The target is a DUF6883 domain-containing protein from Rubrobacter, possibly a single domain of it: MGTGEPHPRSLPNYEAALLPEGKVRYPLRHPTKHHPFATLGFSEERGNWRELRAEIVEALPVHPATFRESTEWGRVYYVDIVIDGPAGKAAPARTGWIYLYGEDFRRLTTLYVKTTQWRRWEREGRI

The starting design is a 77-residue minibinder: SEEEERERLLDEVEEIAYKLYQGGEGLLARTGSPDVSSYIRKVVALDRKYLRMEVDDALRTVNALAAEHGRLVAAAQ

Modelled complex:
Amino acid sequence: MGTGEPHPRSLPNYEAALLPEGKVRYPLRHPTKHHPFATLGFSEERGNWRELRAEIVEALPVHPATFRESTEWGRVYYVDIVIDGPAGKAAPARTGWIYLYGEDFRRLTTLYVKTTQWRRWEREGRI
Amino acid sequence: SEEEERERLLDEVEEIAYKLYQGGEGLLARTGSPDVSSYIRKVVALDRKYLRMEVDDALRTVNALAAEHGRLVAAAQ
Repeated sequence: MGTGEPHPRSLPNYEAALLPEGKVRYPLRHPTKHHPFATLGFSEERGNWRELRAEIVEALPVHPATFRESTEWGRVYYVDIVIDGPAGKAAPARTGWIYLYGEDFRRLTTLYVKTTQWRRWEREGRI
Repeated sequence: SEEEERERLLDEVEEIAYKLYQGGEGLLARTGSPDVSSYIRKVVALDRKYLRMEVDDALRTVNALAAEHGRLVAAAQ
């Protein structure tokens, strides 16, 4: 039985979020930040960025969004989520989103595993 | 606590290094500059080791790289 209700402070209009292939694949090509994704089971070699995208989309409604900054192009929000990977492990990750002025949909701009938090959670037995 | 503050500061280093890398890639694409390429390698080196560094050293390093990024942007204009 899953939850049917989003977090009260979830990303506004998360249902219309845009996650372009290039933005989802970017961390998988990153010289260092690809390592945690590989540990979760996501990699360019496996070609499974669509599964990573699905994890992000499923997580958006259940986590709060935090306003980060306004830019000349729009407002930036972070949604910190937990990603469950095909390797049977889970990790905290930061997703970043921009609301371009004049648009009501969110574009993914940032995606990385929060490594400091992940190491702390492992030390504490929380993940 | 002191451990919580250290972790908070390392989270900031992690975030800044991510942004500096993205900015460096954009700048390299526009300029092809060896100075930008060298800068990017420094950002990657920090990102590989910051969790093992004293936090003050990690902060000093990432802030110096942010300043270098600003100078490289200015030189490209």

The target site has a central patch around Tyr26, Leu111 and Tyr112, beside a loop running from His30 to Lys33. Arginines form two groups, Arg68 with Arg94, and Arg119 with Arg120 and Arg123. The binder's first helix sets Tyr18, Tyr21 and Gln22 against the patch and loop, while its Glu7 and Glu15 meet the arginines. Its second helix touches the loop and target Arg119.

All structures and outcomes here are computed predictions, not laboratory measurements. Each round mutates the current lead, which at first is the starting design.

## Round 1: position 25

Glutamate 25 to aspartate has a neutral predicted effect on binding. The shorter side chain, on the first helix, keeps its hydrogen bond to target Tyr26 but no longer rests against the ring. Binder Tyr18 trades Tyr26 for target His30 and Leu111, and binder Gln22 gains a hydrogen bond to the backbone of target Thr109. Gains and losses may cancel, and the mutation is not kept.

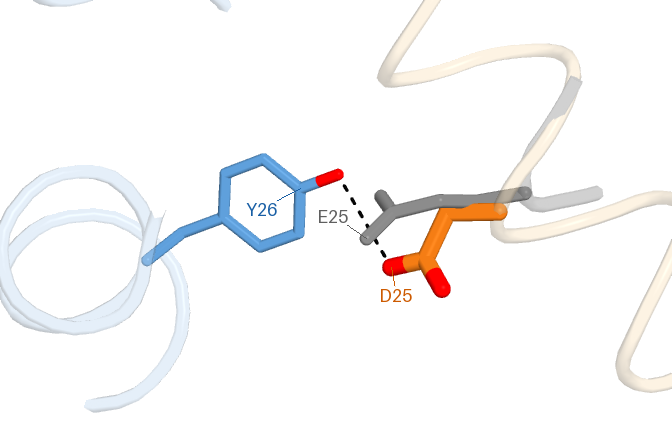
Glutamate 25 to aspartate beside target Tyr26, with the old side chain gray, the new one orange and the target's residues blue. In every panel, a dashed line is a polar contact in that particular model; the text counts only contacts that most of the models share.

## Round 2: position 15

For glutamate 15 to asparagine, the prediction is that binding is down. On the first helix, Glu15 forms salt bridges with target Arg68 and Arg94 and a hydrogen bond with Tyr78. The variant cannot be placed reliably, but a shorter, uncharged amide is probably a poor partner for two arginines.

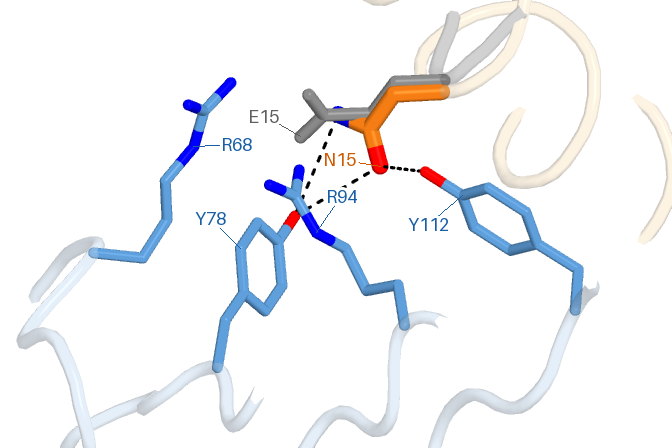
Glutamate 15 to asparagine, with target Arg68, Tyr78, Arg94 and Tyr112.

## Round 3: position 47

With aspartate 47 changed to glutamate, the binder is predicted to outperform the current lead. This second-helix residue keeps its hydrogen bond to target Thr32 and, one methylene longer, now also lies against it. It gives up its salt bridge to target Lys33, which pairs with binder Glu14 instead. The benefit may come from adding contact while the lysine stays paired. Glu47 is carried forward.

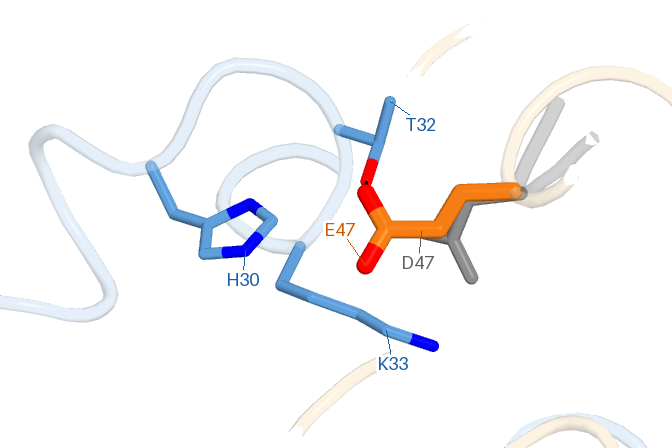
Aspartate 47 to glutamate, with target His30, Thr32 and Lys33.

## Round 4: positions 7, 14, 18 and 21

Glutamate 7 to isoleucine, glutamate 14 to phenylalanine, tyrosine 18 to tryptophan and tyrosine 21 to phenylalanine together have a strongly unfavorable predicted effect on binding. No dependable complex emerges. The mutations remove acids that paired with target Arg120, Arg123 and Lys33, and enlarge a ring that hydrogen bonded to the backbone of target Leu111. Their individual costs cannot be separated.

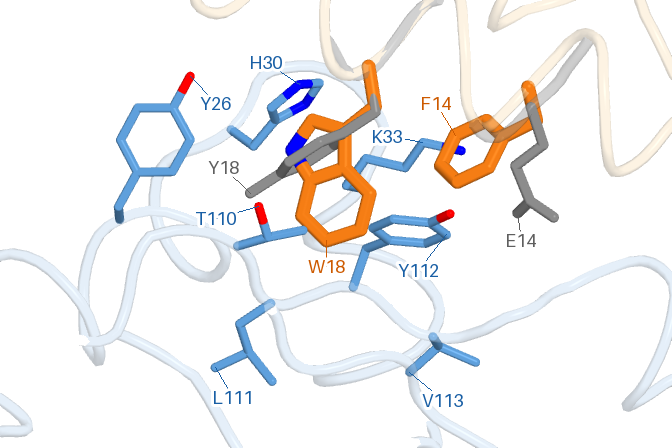
Tyrosine 18 to tryptophan and glutamate 14 to phenylalanine, overlaid on the earlier pose near target Lys33, Leu111 and Tyr112.

## Round 5: position 47

The call for glutamate 47 to lysine is that predicted binding is sharply down. Glu47 touched and hydrogen bonded to target Thr32, whereas the variant's placement is uncertain. A positive charge so near target Lys33 plausibly causes repulsion.

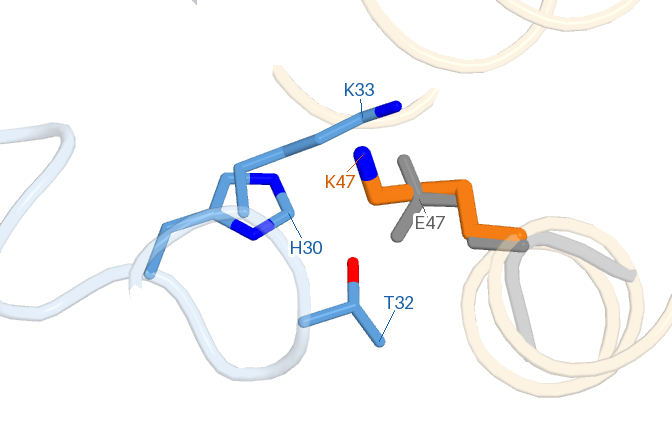
Glutamate 47 to lysine, overlaid on the earlier pose near target His30, Thr32 and Lys33.

## Round 6: position 14

With glutamate 14 changed to asparagine, the binder is expected to underperform the current lead. From the first helix, Glu14 pairs with target Lys33, lies against Tyr112 and Lys114, and hydrogen bonds to Thr115. Asparagine manages only a hydrogen bond to Lys33, probably for want of reach and charge. Binder Glu47 picks up the salt bridge and binder Asp11 bonds to target Thr116, but these do not compensate.

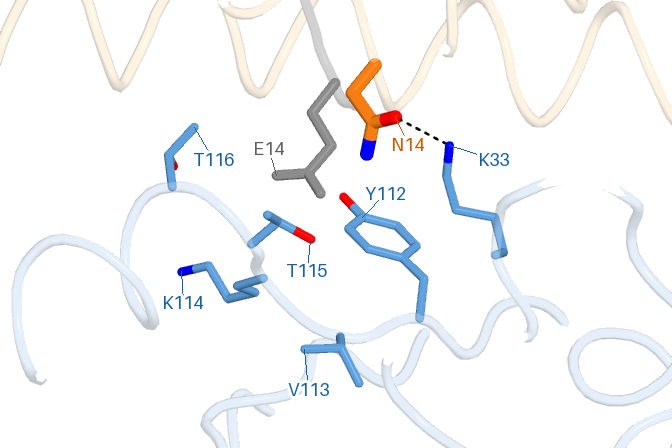
Glutamate 14 to asparagine, with target Lys33 and Tyr112 through Thr116.

## Round 7: position 47

Glutamate 47 to threonine is computed to be strongly unfavorable for binding. There is no trustworthy structure to inspect, but this short, branched, neutral residue may be unable to reach target Thr32 as glutamate does, and it offers no negative charge near Lys33.

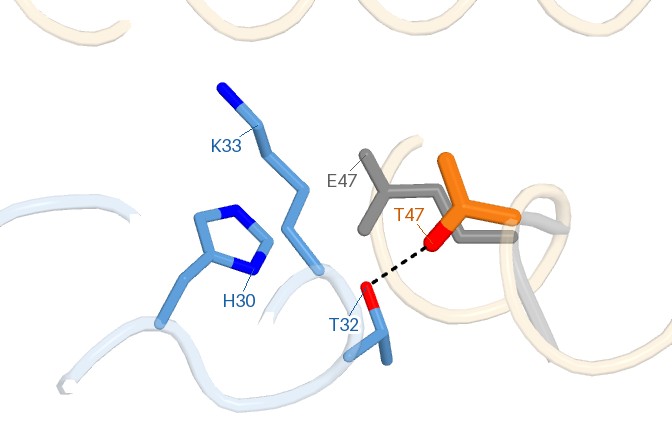
Glutamate 47 to threonine, with target His30, Thr32 and Lys33.

## Round 8: position 22

For glutamine 22 to aspartate, modelled binding is far down. Gln22 lies against target Tyr26, and the variant has no well-defined docking. A short, charged side chain is costly to strip of water and may suit this aromatic surface poorly.

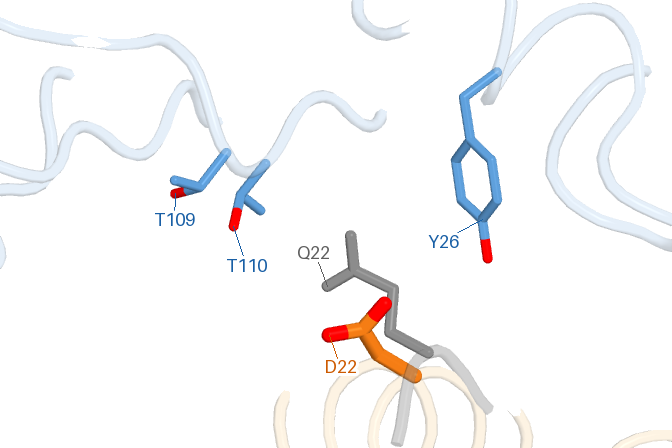
Glutamine 22 to aspartate, with target Tyr26, Thr109 and Thr110.

## Round 9: position 25

With glutamate 25 changed to aspartate, now alongside Glu47, the binder is predicted to outperform the current lead. Again Asp25 keeps only the hydrogen bond to target Tyr26. Elsewhere, binder Asp11 gains a salt bridge to target Arg120 and binder Glu14 gains hydrogen bonds to target Thr116, while a few other contacts lapse. The helix may settle differently, and comparison with round 1 suggests that a mutation's value depends on its background. Asp25 is carried forward.

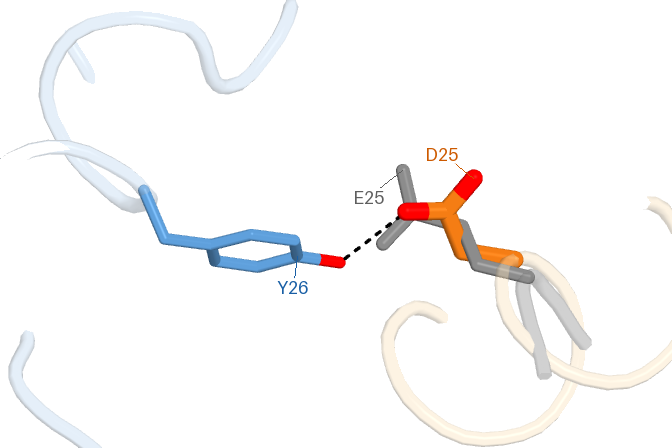
Glutamate 25 to aspartate beside target Tyr26.

## Round 10: positions 15, 18, 19 and 51

Glutamate 15 to aspartate, tyrosine 18 to aspartate, lysine 19 to arginine and leucine 51 to isoleucine have a strongly unfavorable computed effect on binding. The complex is left unresolved. Plausible causes include shortening the acid that reaches target Arg68 and Arg94 and removing the ring that meets target His30, Lys33 and Tyr112.

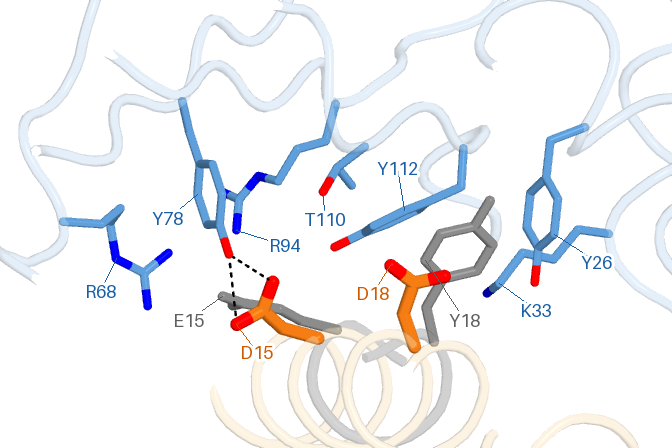
Tyrosine 18 and glutamate 15 each to aspartate, near target Lys33, Arg68, Arg94 and Tyr112.

## Round 11: positions 16, 19, 30 and 51

The call for isoleucine 16 to glutamate, lysine 19 to leucine, arginine 30 to alanine and leucine 51 to glutamate is that predicted binding is up. On the second helix, Leu51 simply rested against target Thr116 and Arg119, whereas Glu51 hydrogen bonds to the former and forms a salt bridge with the latter. Leu19 only grazes target Tyr78 and Thr110 and forfeits the lysine's salt bridge to target Glu69, but it removes a positive charge near Arg68. Binder positions 16 and 30 make no lasting contact before or after, and binder Glu47 gains a hydrogen bond to target His30.

Each mutation makes the binder more negative, which may suit this basic site, though none can be credited alone. All four are carried forward.

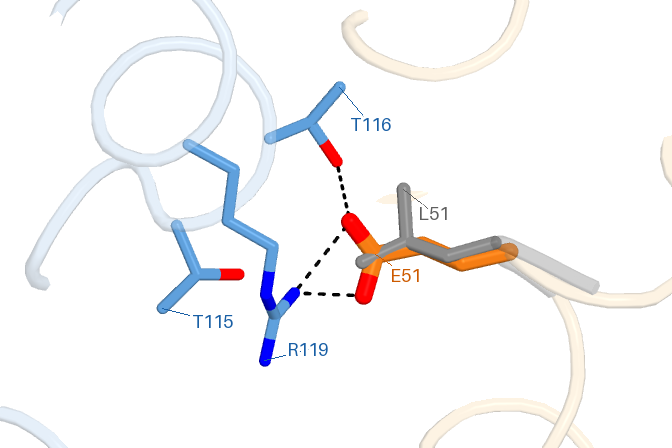
Leucine 51 to glutamate, with target Thr115, Thr116 and Arg119.

## Round 12: positions 22, 46, 69 and 70

Given glutamine 22 to glutamate, leucine 46 to phenylalanine, histidine 69 to leucine and glycine 70 to alanine, the binder is predicted to fall far short of the current lead. Glu22 retains contact with target Tyr26 and Thr110 but loses the hydrogen bond to the Thr109 backbone, perhaps because it lacks glutamine's donor group. Binder Tyr18 and Glu47 also lose some contact. The other mutations, in the second and third helices, do not steadily touch the target but could disturb the binder's own packing.

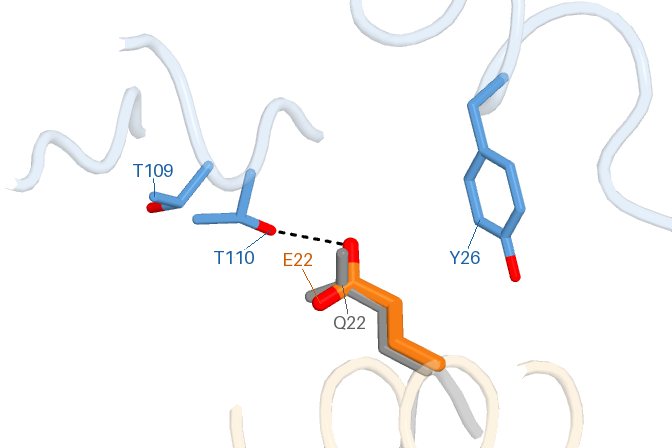
Glutamine 22 to glutamate, with target Tyr26, Thr109 and Thr110.

## Round 13: positions 7, 15, 22 and 51

Glutamate 7 to methionine, glutamate 15 to aspartate, glutamine 22 to alanine and glutamate 51 to valine are predicted to be strongly unfavorable for binding. No reliable arrangement is found. The set removes or shortens acids facing both arginine groups and deletes the amide that bonds to target Thr109 and Thr110, and any of these losses could contribute.

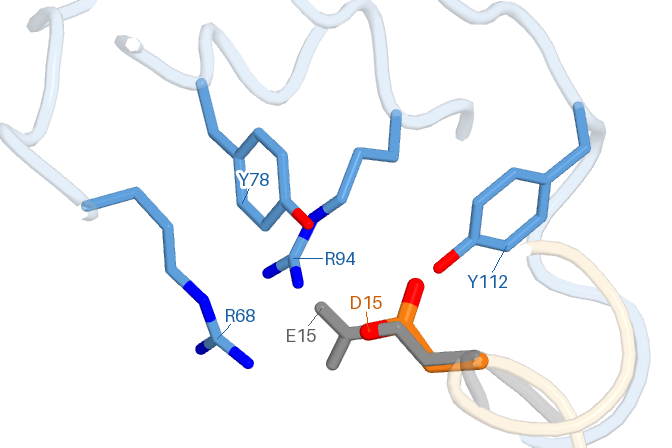
Glutamate 15 to aspartate, overlaid on the earlier pose near target Arg68, Tyr78, Arg94 and Tyr112.

## Round 14: positions 15, 18, 47 and 48

For glutamate 15 to isoleucine, tyrosine 18 to phenylalanine, glutamate 47 to threonine and arginine 48 to threonine, computed binding is steeply down. The new contacts are uncertain, but target Arg68 and Arg94 lose their acidic partner, and two residues touching target Thr32 are shortened. Threonine at binder position 47 was already very costly alone, so little can be learned about the Tyr18 hydroxyl.

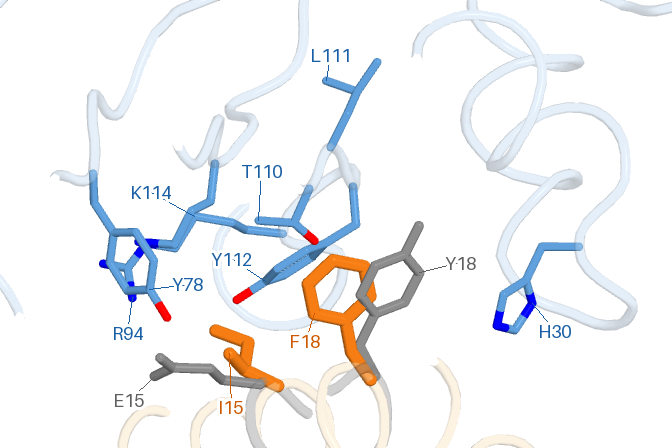
Tyrosine 18 to phenylalanine and glutamate 15 to isoleucine, overlaid on the earlier pose near target Tyr78, Arg94, Leu111 and Tyr112.

## Round 15: position 18

With tyrosine 18 changed to glutamate, the binder is expected to underperform the current lead by a wide margin. Tyr18 nestles among target His30, Lys33, Leu111 and Tyr112 and hydrogen bonds to the Leu111 backbone. The variant cannot be positioned with confidence. This spot probably needs the ring's broad surface, however basic the surroundings.

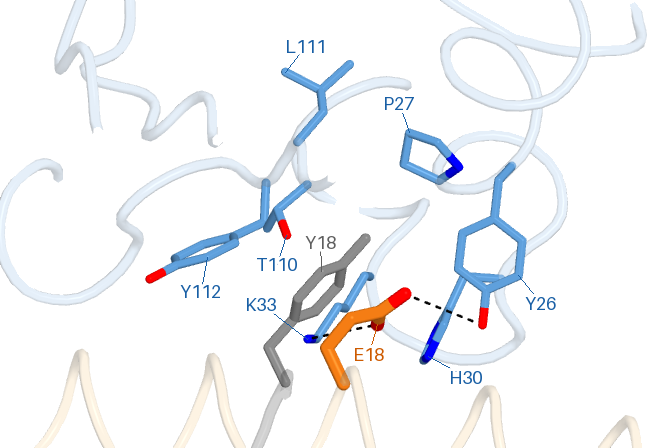
Tyrosine 18 to glutamate, near target His30, Lys33, Leu111 and Tyr112.

## Round 16: position 4

Glutamate 4 to arginine is modelled as neutral for binding. Neither side chain, near the start of the first helix, engages the target consistently, which likely explains why a charge reversal is tolerated. The current lead is unchanged.

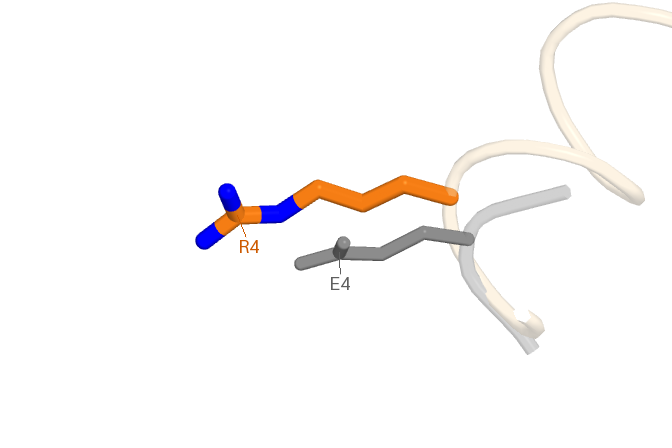
Glutamate 4 to arginine, with no target residue close enough to draw.

## Round 17: positions 7, 14, 19 and 25

The call for glutamate 7 to arginine, glutamate 14 to alanine, leucine 19 to isoleucine and aspartate 25 to leucine is that predicted binding is sharply down. With no credible complex, the causes must be inferred. Binder Arg7 would face target Arg120 and Arg123, Ala14 cannot pair with target Lys33, and the Leu25 side chain cannot hydrogen bond to target Tyr26.

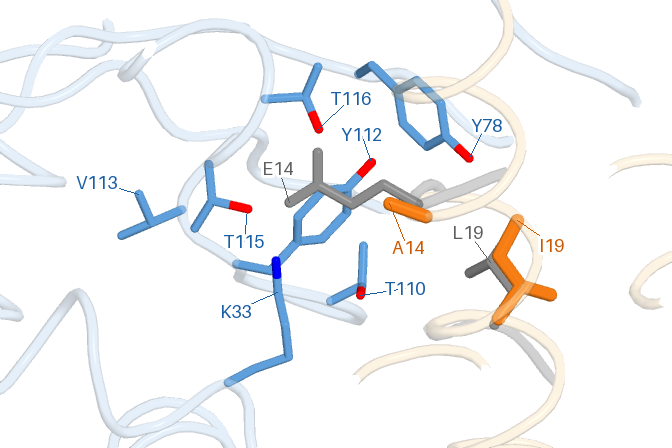
Glutamate 14 to alanine and leucine 19 to isoleucine, overlaid on the earlier pose near target Lys33, Tyr78, Tyr112 and Thr115.

## Round 18: positions 7, 15, 25 and 48

Given glutamate 7 to aspartate, glutamate 15 to arginine, aspartate 25 to glycine and arginine 48 to glutamate, the binder is predicted to trail far behind the current lead. Its placement is again doubtful. Arginine at position 15 would exchange attraction to target Arg68 and Arg94 for repulsion, and glycine may loosen the helix, but neither is tested alone.

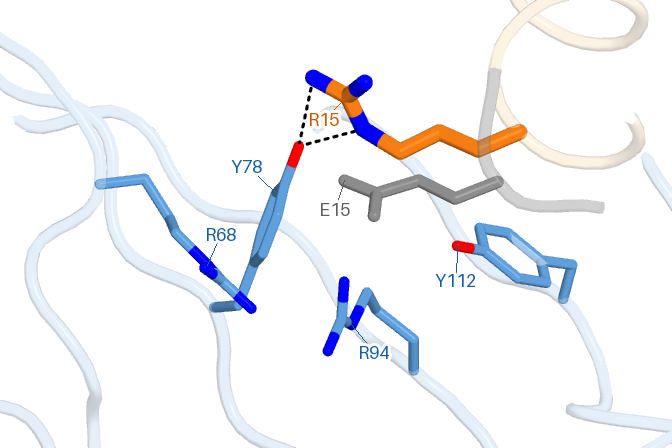
Glutamate 15 to arginine, with target Arg68, Tyr78, Arg94 and Tyr112.

## What the target wants

The best design overall is the lead from round 11: SEEEERERLLDEVEEEAYLLYQGGDGLLAATGSPDVSSYIRKVVALERKYERMEVDDALRTVNALAAEHGRLVAAAQ

It carries aspartate 47 to glutamate, glutamate 25 to aspartate, isoleucine 16 to glutamate, lysine 19 to leucine, arginine 30 to alanine and leucine 51 to glutamate. Its interface is modelled with confidence, and its predicted binding is far better than that of the starting design.

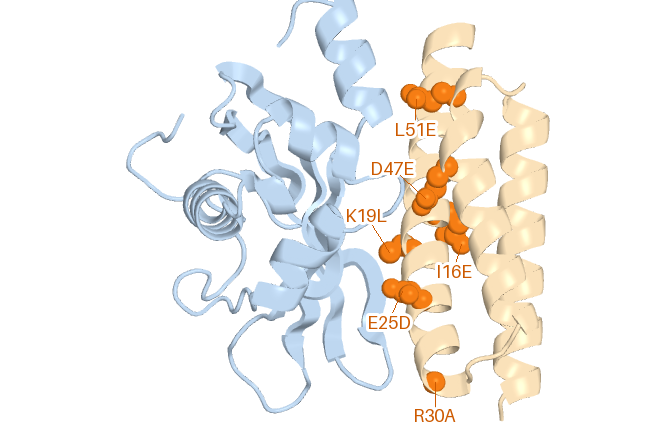
The final complex, with the target pale blue, the binder pale orange and side chains that differ from the start as orange spheres.

The predictions favor a binder with an uncharged, aromatic center surrounded by acids. At the center, they favor Tyr18 against target Leu111 and Tyr112, and the neutral amide of Gln22 beside target Tyr26 and Thr109. Around it, they favor long acidic side chains: Glu14 for target Lys33 and Thr115, Glu15 for target Arg68 and Arg94, and Glu47 for target His30 and Thr32. At binder position 25, the shorter aspartate is preferred once Glu47 is present. Binder Glu7 and Glu51 pair with the remaining arginines, Tyr21 covers target Tyr26 and the loop, and Leu19 avoids a like charge, although these positions are varied only in combination.

The predictions argue against acids at binder positions 18 and 22, short neutral residues at 14, 15 and 47, and positive charge at 47 or, probably, anywhere facing the target's arginines. Negative charge appears most useful where it can reach a partner without displacing the central contacts.